How do you grip a protein surface that puts greasy side chains and exposed backbone right beside a run of negative charges? That is the problem posed by this site on a bacterial HicB family antitoxin, and the binder facing it is a nanobody. Every structure and binding effect described here comes from computation rather than measurement.

Target sequence: MGRPKKPDSNPTDYKRGFNAENYERLYPWARRGRKAFYTMAAKQAGLSLNEFIIAAIEEKMERDSPDTYKQMQEETKN

Starting nanobody: DVQLQESGGGLVQAGGSLRLSCAASGSSIISYVVGWWRQAPGKEREFVARIWQGSNIRLADSVKGRFTISIDSAENTLALQMNRLKPEDTAVYYCFAYRGRQYWGQGTQVTVSS

Predicted starting complex, target first:
């Protein structure tokens, strides 16, 4: 089974190289086999996998760390 | 929880335009991934467009340049402007919201005649 180019697993990474000043990477590792299911769930949400991960983190922060969440939104809002 | 109600569907000639609206109640839609999916007869429901975090927009390739999605946070509504409609756009269009689970409207029929 063929595979796409690994550096382009997110096709917008090249265009977002210009945006590297505004973004930083998170490096989560998942148990083998789970990425496909995370990707399916992201698709059901209308999100890319990366967007889904970020959304999930921020939902957890809003619930469990609300003061930090509000501070983050205030300090990093465009 | 959010409740969603679509409006604006109908019959239109190919090349024409329609504007769909989705009224949301129960929660502010800016807290959700909000958007539109559609289902044509005999096909699976397919993604059309969504807004995330109030401003991050994604459209399906098949509708780029023809459809525009927008949100009115004050009215708590989501809109889909559909221009240059094709017979292939004929489907039931569903308003969609997501936060931890999916929420769907009842759907509105769009029929594009040739």
């Amino acid at each position: 089974m063929g595979r796409p180019k690994k550096p382009d697993s997110n096709p917008t990474d090249y265009k977002r190289g210009f945006n590297a000043e505004n973004y930083e990477r998170l490096y989560p590792w998942a148990r083998r086999g789970r990425k496909a299911f995370y990707t399916m769930a992201a698709k059901q949400a209308g999100l890319s996998l990366n967007e889904f991960i970020i959304a999930a983190i921020e939902e957890k922060m809003e619930r469990d760390s609300p003061d930090t969440y509000k501070q983050m939104q205030e300090e990093t809002k465009n | 929880d959010v409740q969603l109600q679509e409006s604006g569907g109908g019959l239109v000639q190919a090349g024409g335009s329609l504007r769909l609206s989705c009224a949301a109640s129960g929660s502010s839609i800016i807290s959700y991934v909000v958007g539109w999916w559609r289902q044509a007869p005999g096909k699976e429901r397919e993604f059309v467009a969504r807004i995330w975090q109030g401003s991050n927009i994604r459209l399906a390739d098949s509708v780029k340049g023809r459809f525009t999605i927008s949100i009115d946070s004050a009215e708590n509504t989501l809109a889909l402007q559909m221009n240059r409609l094709k017979p292939e756009d004929t489907a039931v269009y569903y308003c969609f919201a997501y936060r931890g689970r999916q929420y769907w409207g009842q759907g509105t029929q769009v029929t594009v005649s040739s």

Residues are numbered sequentially along each chain, without an antibody numbering scheme.

At the start, the nanobody's V33, F47, W52, F96 and Y98 cover a target patch formed by A45, G46, L47, F52, I54 and A55. The target's glutamates have polar partners: E51 pairs with the nanobody's R50 and R58, E58 with Q53, and E62 with R99. Each round mutates the current lead and is compared with it.

## Round 1: across the three loops

I29S/I30R/Q53R/Q102D is a poorer predicted binder than the starting design. It gives up Q53's hydrogen bond to target E58 in CDR2 and Q102's to the target Q44 backbone in CDR3, while the CDR1 isoleucines had no steady contacts. The variant cannot be placed reliably, so the cause is unclear.

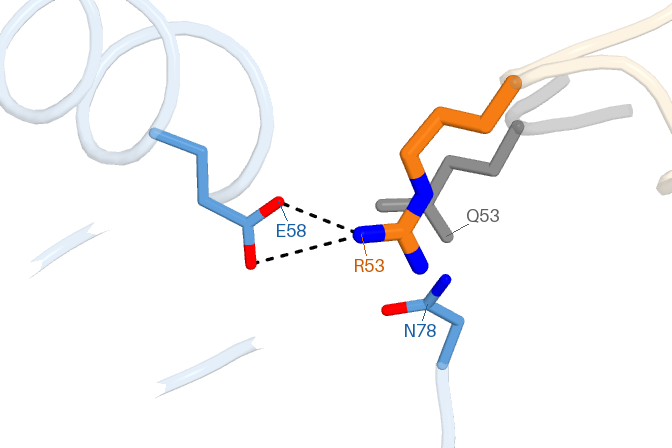
Q53R near target E58 and N78, with the old side chain gray, the new one orange and target residues blue. Each close-up shows one of several predicted models, with close polar atoms joined by dashes; a bond that most other predictions lack is treated as absent in the text.

## Round 2: rearranging charges

S31D/Q53K/N56R/R99Y is predicted to be strongly advantageous and becomes the current lead. In CDR2, K53 turns the hydrogen bond with target E58 into a salt bridge, and R56 reaches the backbone of target N78. In CDR3, Y99 still lies against target E59 and swaps the E62 salt bridge for a hydrogen bond.

The nanobody also gains a W37 contact with target Q44 and a G100 backbone hydrogen bond to E59. D31 brings an awkward negative charge near E62, but no single mutation's share can be separated out.

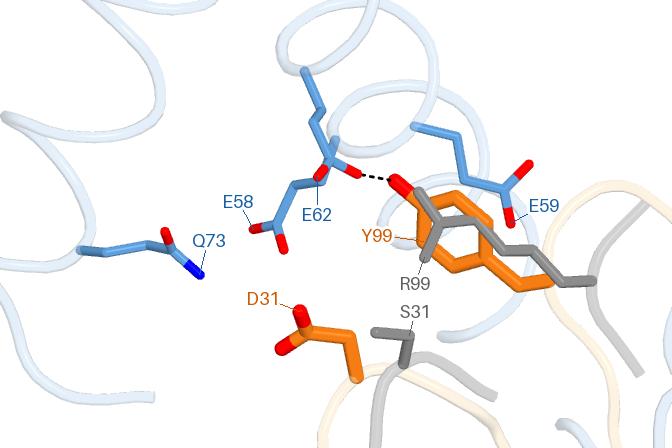
R99Y and S31D with target E58, E59, E62 and Q73.

## Round 3: positions 29 and 58

I29S/R58K gives a better predicted binder, and both mutations are kept. Position 29 has no steady contact either way, and K58, like the arginine in the previous lead, only grazes the target around E51. The nanobody's D31 gains a hydrogen bond to target Y69 but also nears E58, so the contacts offer no clear explanation.

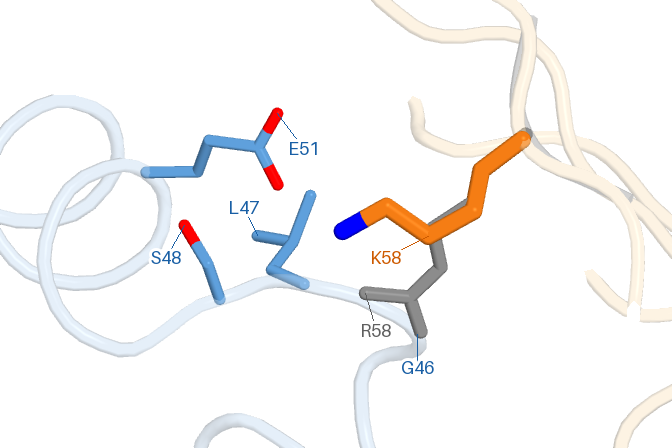
R58K beside target G46, L47, S48 and E51.

## Round 4: a proline in CDR1

D31N/V33P/R50L/G100S is predicted to be highly damaging, and no dependable binding geometry emerges. Leucine cannot reproduce R50's salt bridge to target E51 or its hydrogen bond to the G46 backbone. Proline replaces a valine that rested on target L47, and could also distort the loop.

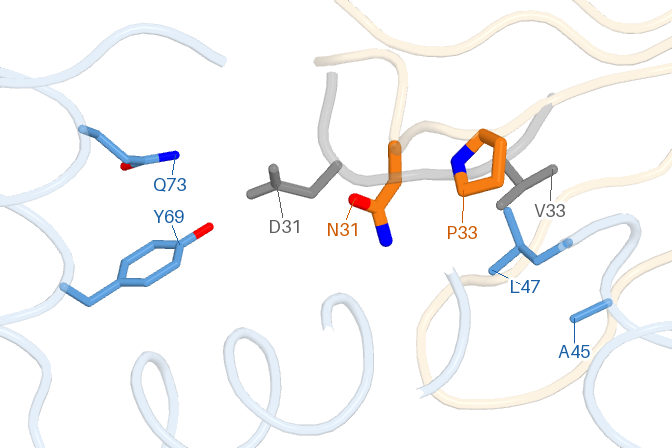
D31N and V33P, laid onto the earlier design's pose, with target A45, L47, Y69 and Q73.

## Round 5: an amide and a smaller ring

With D31N/W52F, the nanobody is a much poorer predicted binder, and its placement becomes uncertain. W52 spans target L47, E51, I54 and A55, an area that phenylalanine may be too small to cover. D31, hydrogen-bonded to target Y69 and Q73, changes too and could share the blame.

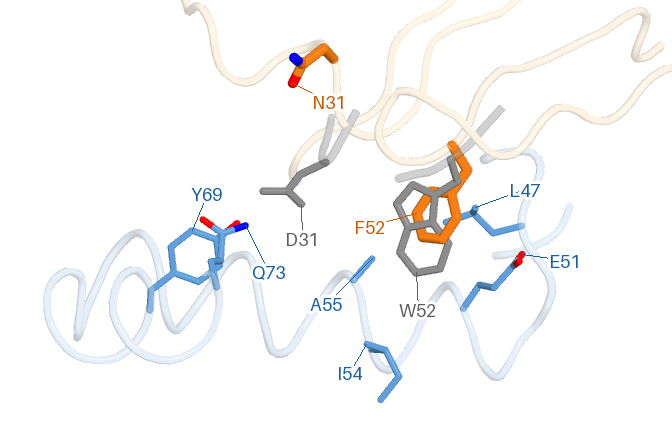
W52F and D31N with target L47, E51, I54, A55, Y69 and Q73.

## Round 6: positions 30, 50, 96 and 99

I30M/R50G/F96Y/Y99K is predicted to be very damaging, leaving no trustworthy model of the complex. Glycine deletes R50's link to target E51. Lysine at 99 suits the nearby acids in charge, but removes the ring that lay against target E59.

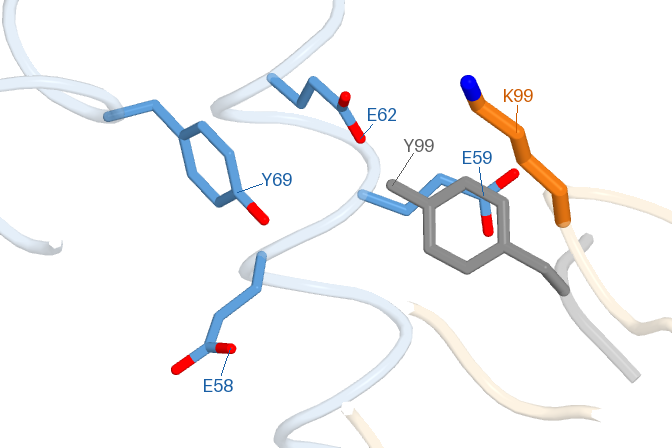
Y99K near target E58, E59, E62 and Y69.

## Round 7: lysine at 50

R50K alone makes a far poorer predicted binder, with no well-defined position on the target. The positive charge is preserved, which suggests that shape matters. Arginine's broad guanidinium group can engage target E51 and the G46 backbone together, and lysine's shorter, amine-tipped chain may not bridge them.

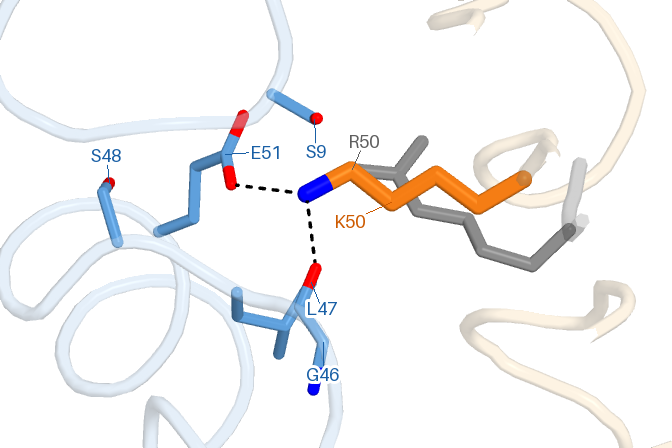
R50K with target S9, G46, L47, S48 and E51.

## Round 8: positions 31 and 98

D31F/Y98R is predicted to be severely damaging. Phenylalanine cannot make D31's hydrogen bonds to target Y69 and Q73, and arginine puts a charge where Y98 met the nonpolar target A45 and F52. The modelled complex is too uncertain to show new contacts.

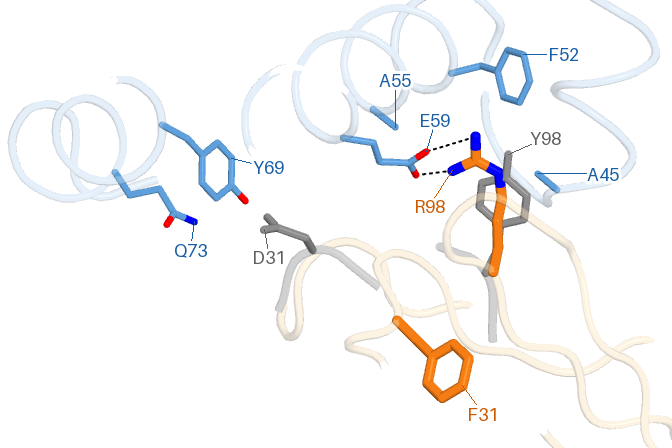
Y98R and D31F with target A45, F52, A55, E59, Y69 and Q73.

## Round 9: four polar positions

D31L/R50T/Y99N/Q102Y is a much poorer predicted binder and finds no convincing fit. Every replaced side chain was hydrogen-bonded to the target. Threonine at 50, short and neutral, cannot form the salt bridge with target E51.

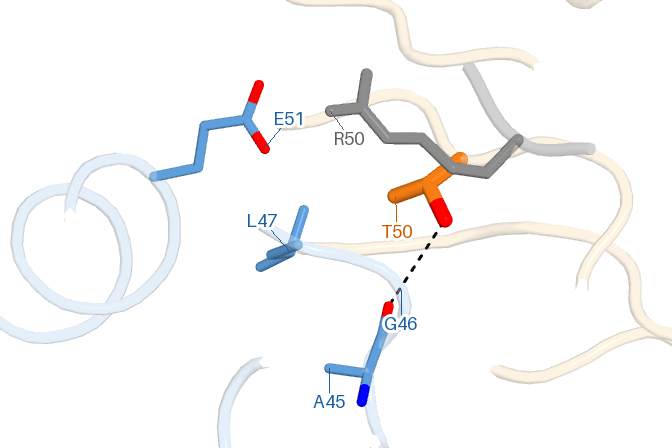
R50T beside target A45, G46, L47 and E51.

## Round 10: isoleucine at 56

R56I is predicted to be damaging. The CDR2 arginine donated a hydrogen bond to the backbone of N78, the target's last residue, whereas isoleucine merely brushes target E51. Reach and a polar tip appear useful here.

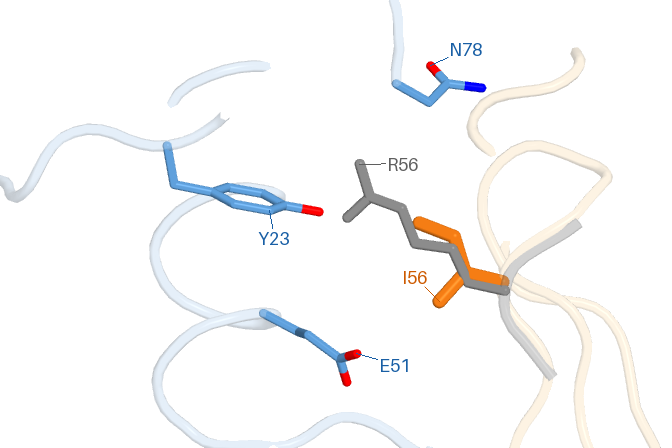
R56I with target Y23, E51 and N78.

## Round 11: more positive charge

For D31A/K53R/Y99R/Q102K, the predicted effect is heavily damaging, with no reliable docked arrangement. More positive charge might seem to suit an acidic target. However, the mutations replace established partners of target Y69, E58, E62 and Q44, and net charge apparently cannot compensate.

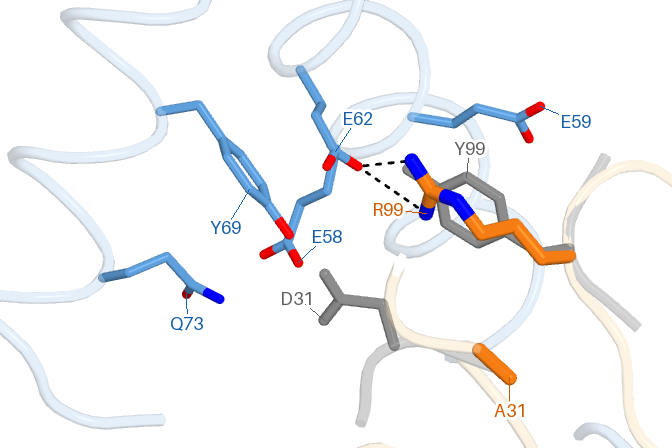
Y99R and D31A with target E58, E59, E62, Y69 and Q73.

## Round 12: two smaller side chains

D31G/F96L yields a far poorer predicted binder whose position is unresolved. Glycine removes the side chain bonded to target Y69 and Q73 and may loosen CDR1. Leucine replaces the flat ring against target A45, and either change could be responsible.

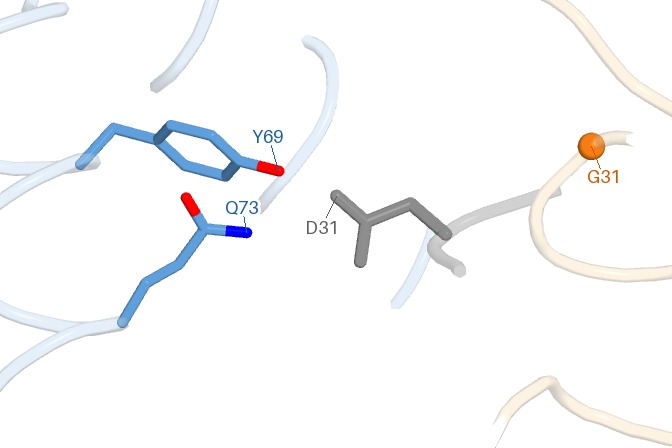
D31G, laid onto the earlier design's pose, with target Y69 and Q73.

## Round 13: CDR2 and position 96

R50L/W52V/R56N/F96Y is predicted to be strongly damaging, and the nanobody shifts on the target. L50 touches target G46 but loses the E51 salt bridge, V52 keeps only E51 from tryptophan's broad footprint, and N56 lets go of N78. New hydrogen bonds, from Y96 to the target A45 backbone and from K58 to the G46 backbone, do not seem to repay these losses.

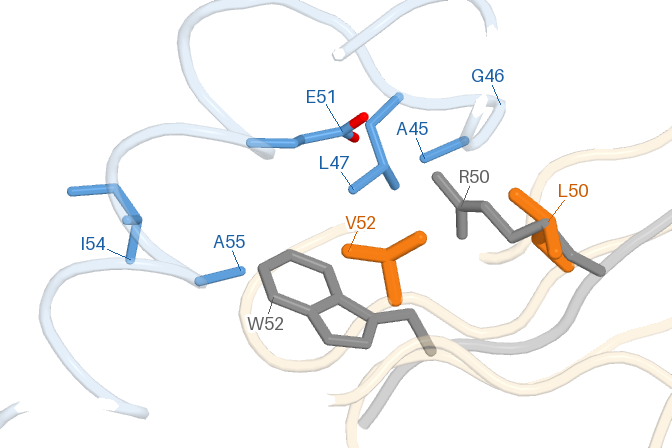
W52V and R50L with target A45, G46, L47, E51, I54 and A55.

## Round 14: glycine at 50

R50G on its own is a much poorer predicted binder and cannot be positioned with confidence. Nothing remains of the side chain that joined target G46 and E51. This loss alone could account for round 6, which therefore says little about its other mutations.

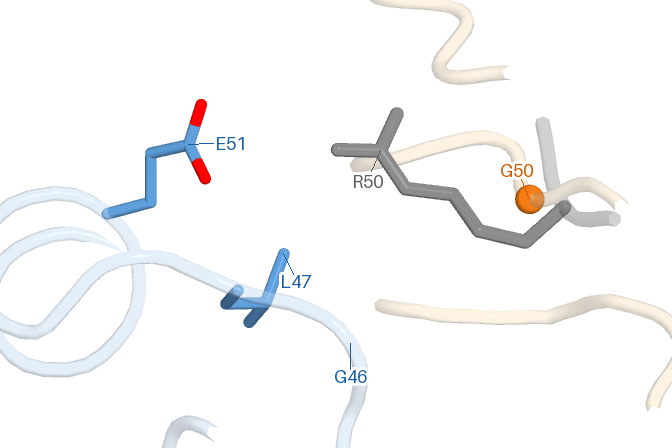
R50G beside target G46, L47 and E51.

## Round 15: arginine at 30

I30R is predicted to be advantageous and joins the current lead. Isoleucine only skimmed target N78, while arginine lies along target E62 and forms a salt bridge, the likely source of the gain. The nanobody's K53 adds a hydrogen bond to N78, and D31 loses those to Y69 and Q73. I30R was also part of round 1, a reminder that a combination can hide a useful mutation.

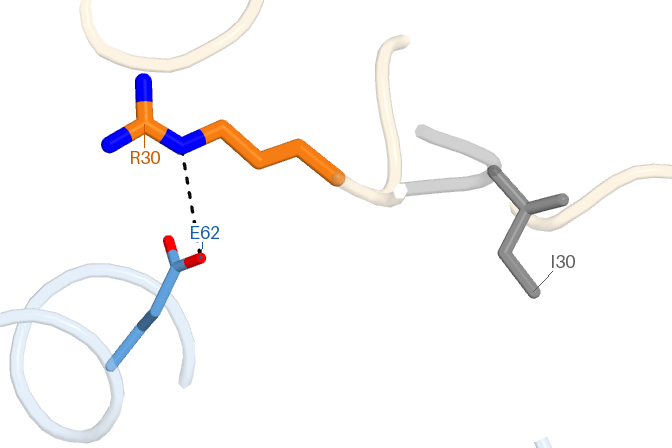
I30R and target E62, with the old binder laid onto the new pose.

## Round 16: arginine at 98

Y98R makes the nanobody a far poorer predicted binder. Arginine keeps contact with target A45 and gains a salt bridge to E59, but abandons F52, and the nanobody's R30 loses E62. The aromatic contact appears to be worth more than the new charge pair.

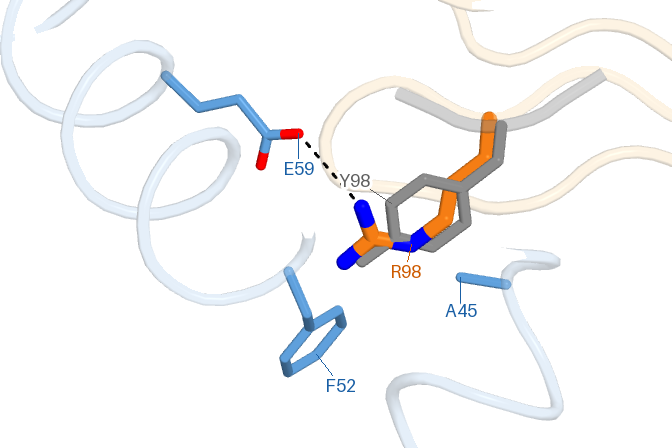
Y98R with target A45, F52 and E59.

## Round 17: asparagine at 99

Y99N is predicted to be highly damaging, and the binding mode becomes uncertain. Asparagine can form hydrogen bonds, but is probably too short to lie along target E59 and reach E62 as tyrosine does.

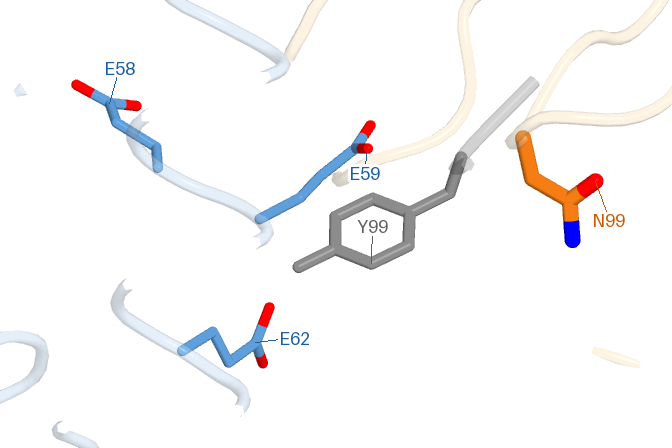
Y99N near target E58, E59 and E62.

## Round 18: leucine at 99

Y99L is a much poorer predicted binder. Leucine hardly meets target E59 and cannot hydrogen-bond to E62. The nanobody's R30 also loses E62, D31 ends up near that like charge, and K53 drops its hydrogen bond to target N78. Nonpolar bulk alone seems insufficient at 99.

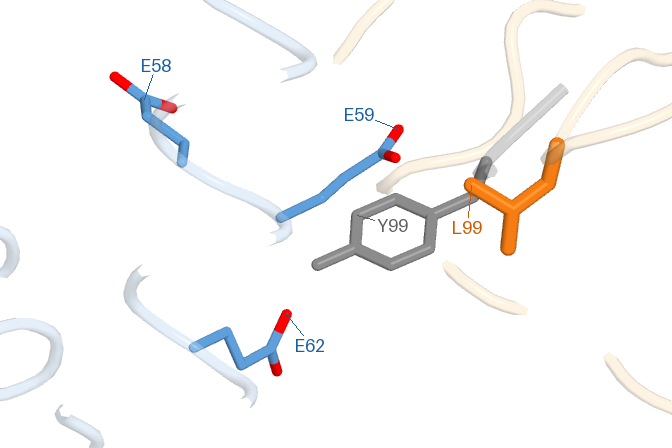
Y99L near target E58, E59 and E62.

## Round 19: exchanging rings and charges

R50Y/W52R/K53N/Y99R is predicted to be severely damaging, with no credible placement. It removes the salt bridge partners of target E51 and E58, and puts a charge where W52 covered target L47, I54 and A55.

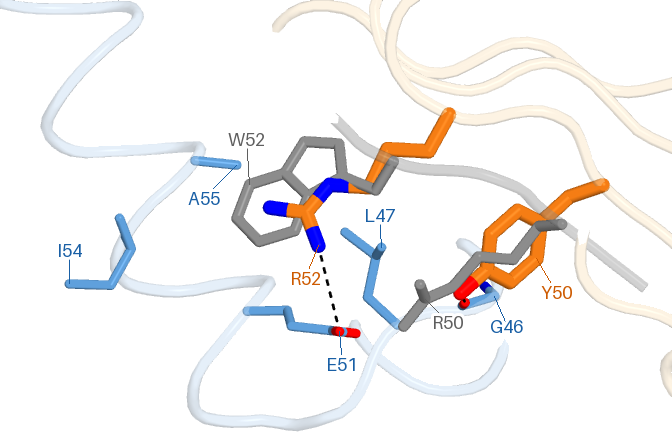
W52R and R50Y with target G46, L47, E51, I54 and A55.

## What this target wants

The best design is the round 15 lead, carrying I29S/I30R/S31D/Q53K/N56R/R58K/R99Y. It is a far better predicted binder than the start, and its interface is modelled with confidence.

Final nanobody: DVQLQESGGGLVQAGGSLRLSCAASGSSSRDYVVGWWRQAPGKEREFVARIWKGSRIKLADSVKGRFTISIDSAENTLALQMNRLKPEDTAVYYCFAYYGRQYWGQGTQVTVSS

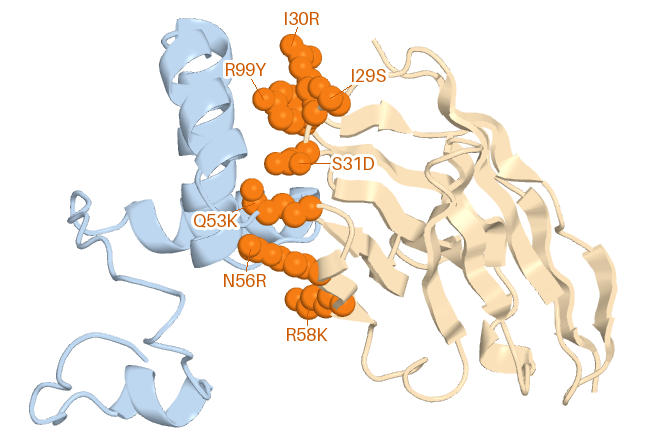
The whole final complex, with the target pale blue, the binder pale orange and side chains that differ from the start as orange spheres.

The predictions favor aromatic cover over the target's nonpolar patch. The nanobody's Y98 on A45 and F52 has the most direct support. W52 on L47, I54 and A55, and F96 on A45, also look important, though neither was mutated alone.

Around that patch, they favor long, well-placed hydrogen bond donors: R50 for target E51 and the G46 backbone, R30 for E62, R56 for the N78 backbone and, less certainly, K53 for E58. Position 99 does best with tyrosine, lying along target E59 and reaching E62. The value of D31, still close to target E58, remains unsettled.

The changes to avoid, by these predictions, are replacing R50 even with lysine, shortening the side chain at 99, making 56 nonpolar, and trading the ring at 98 for a charge. Positive charge appears to help where it reaches a specific partner without displacing a good contact.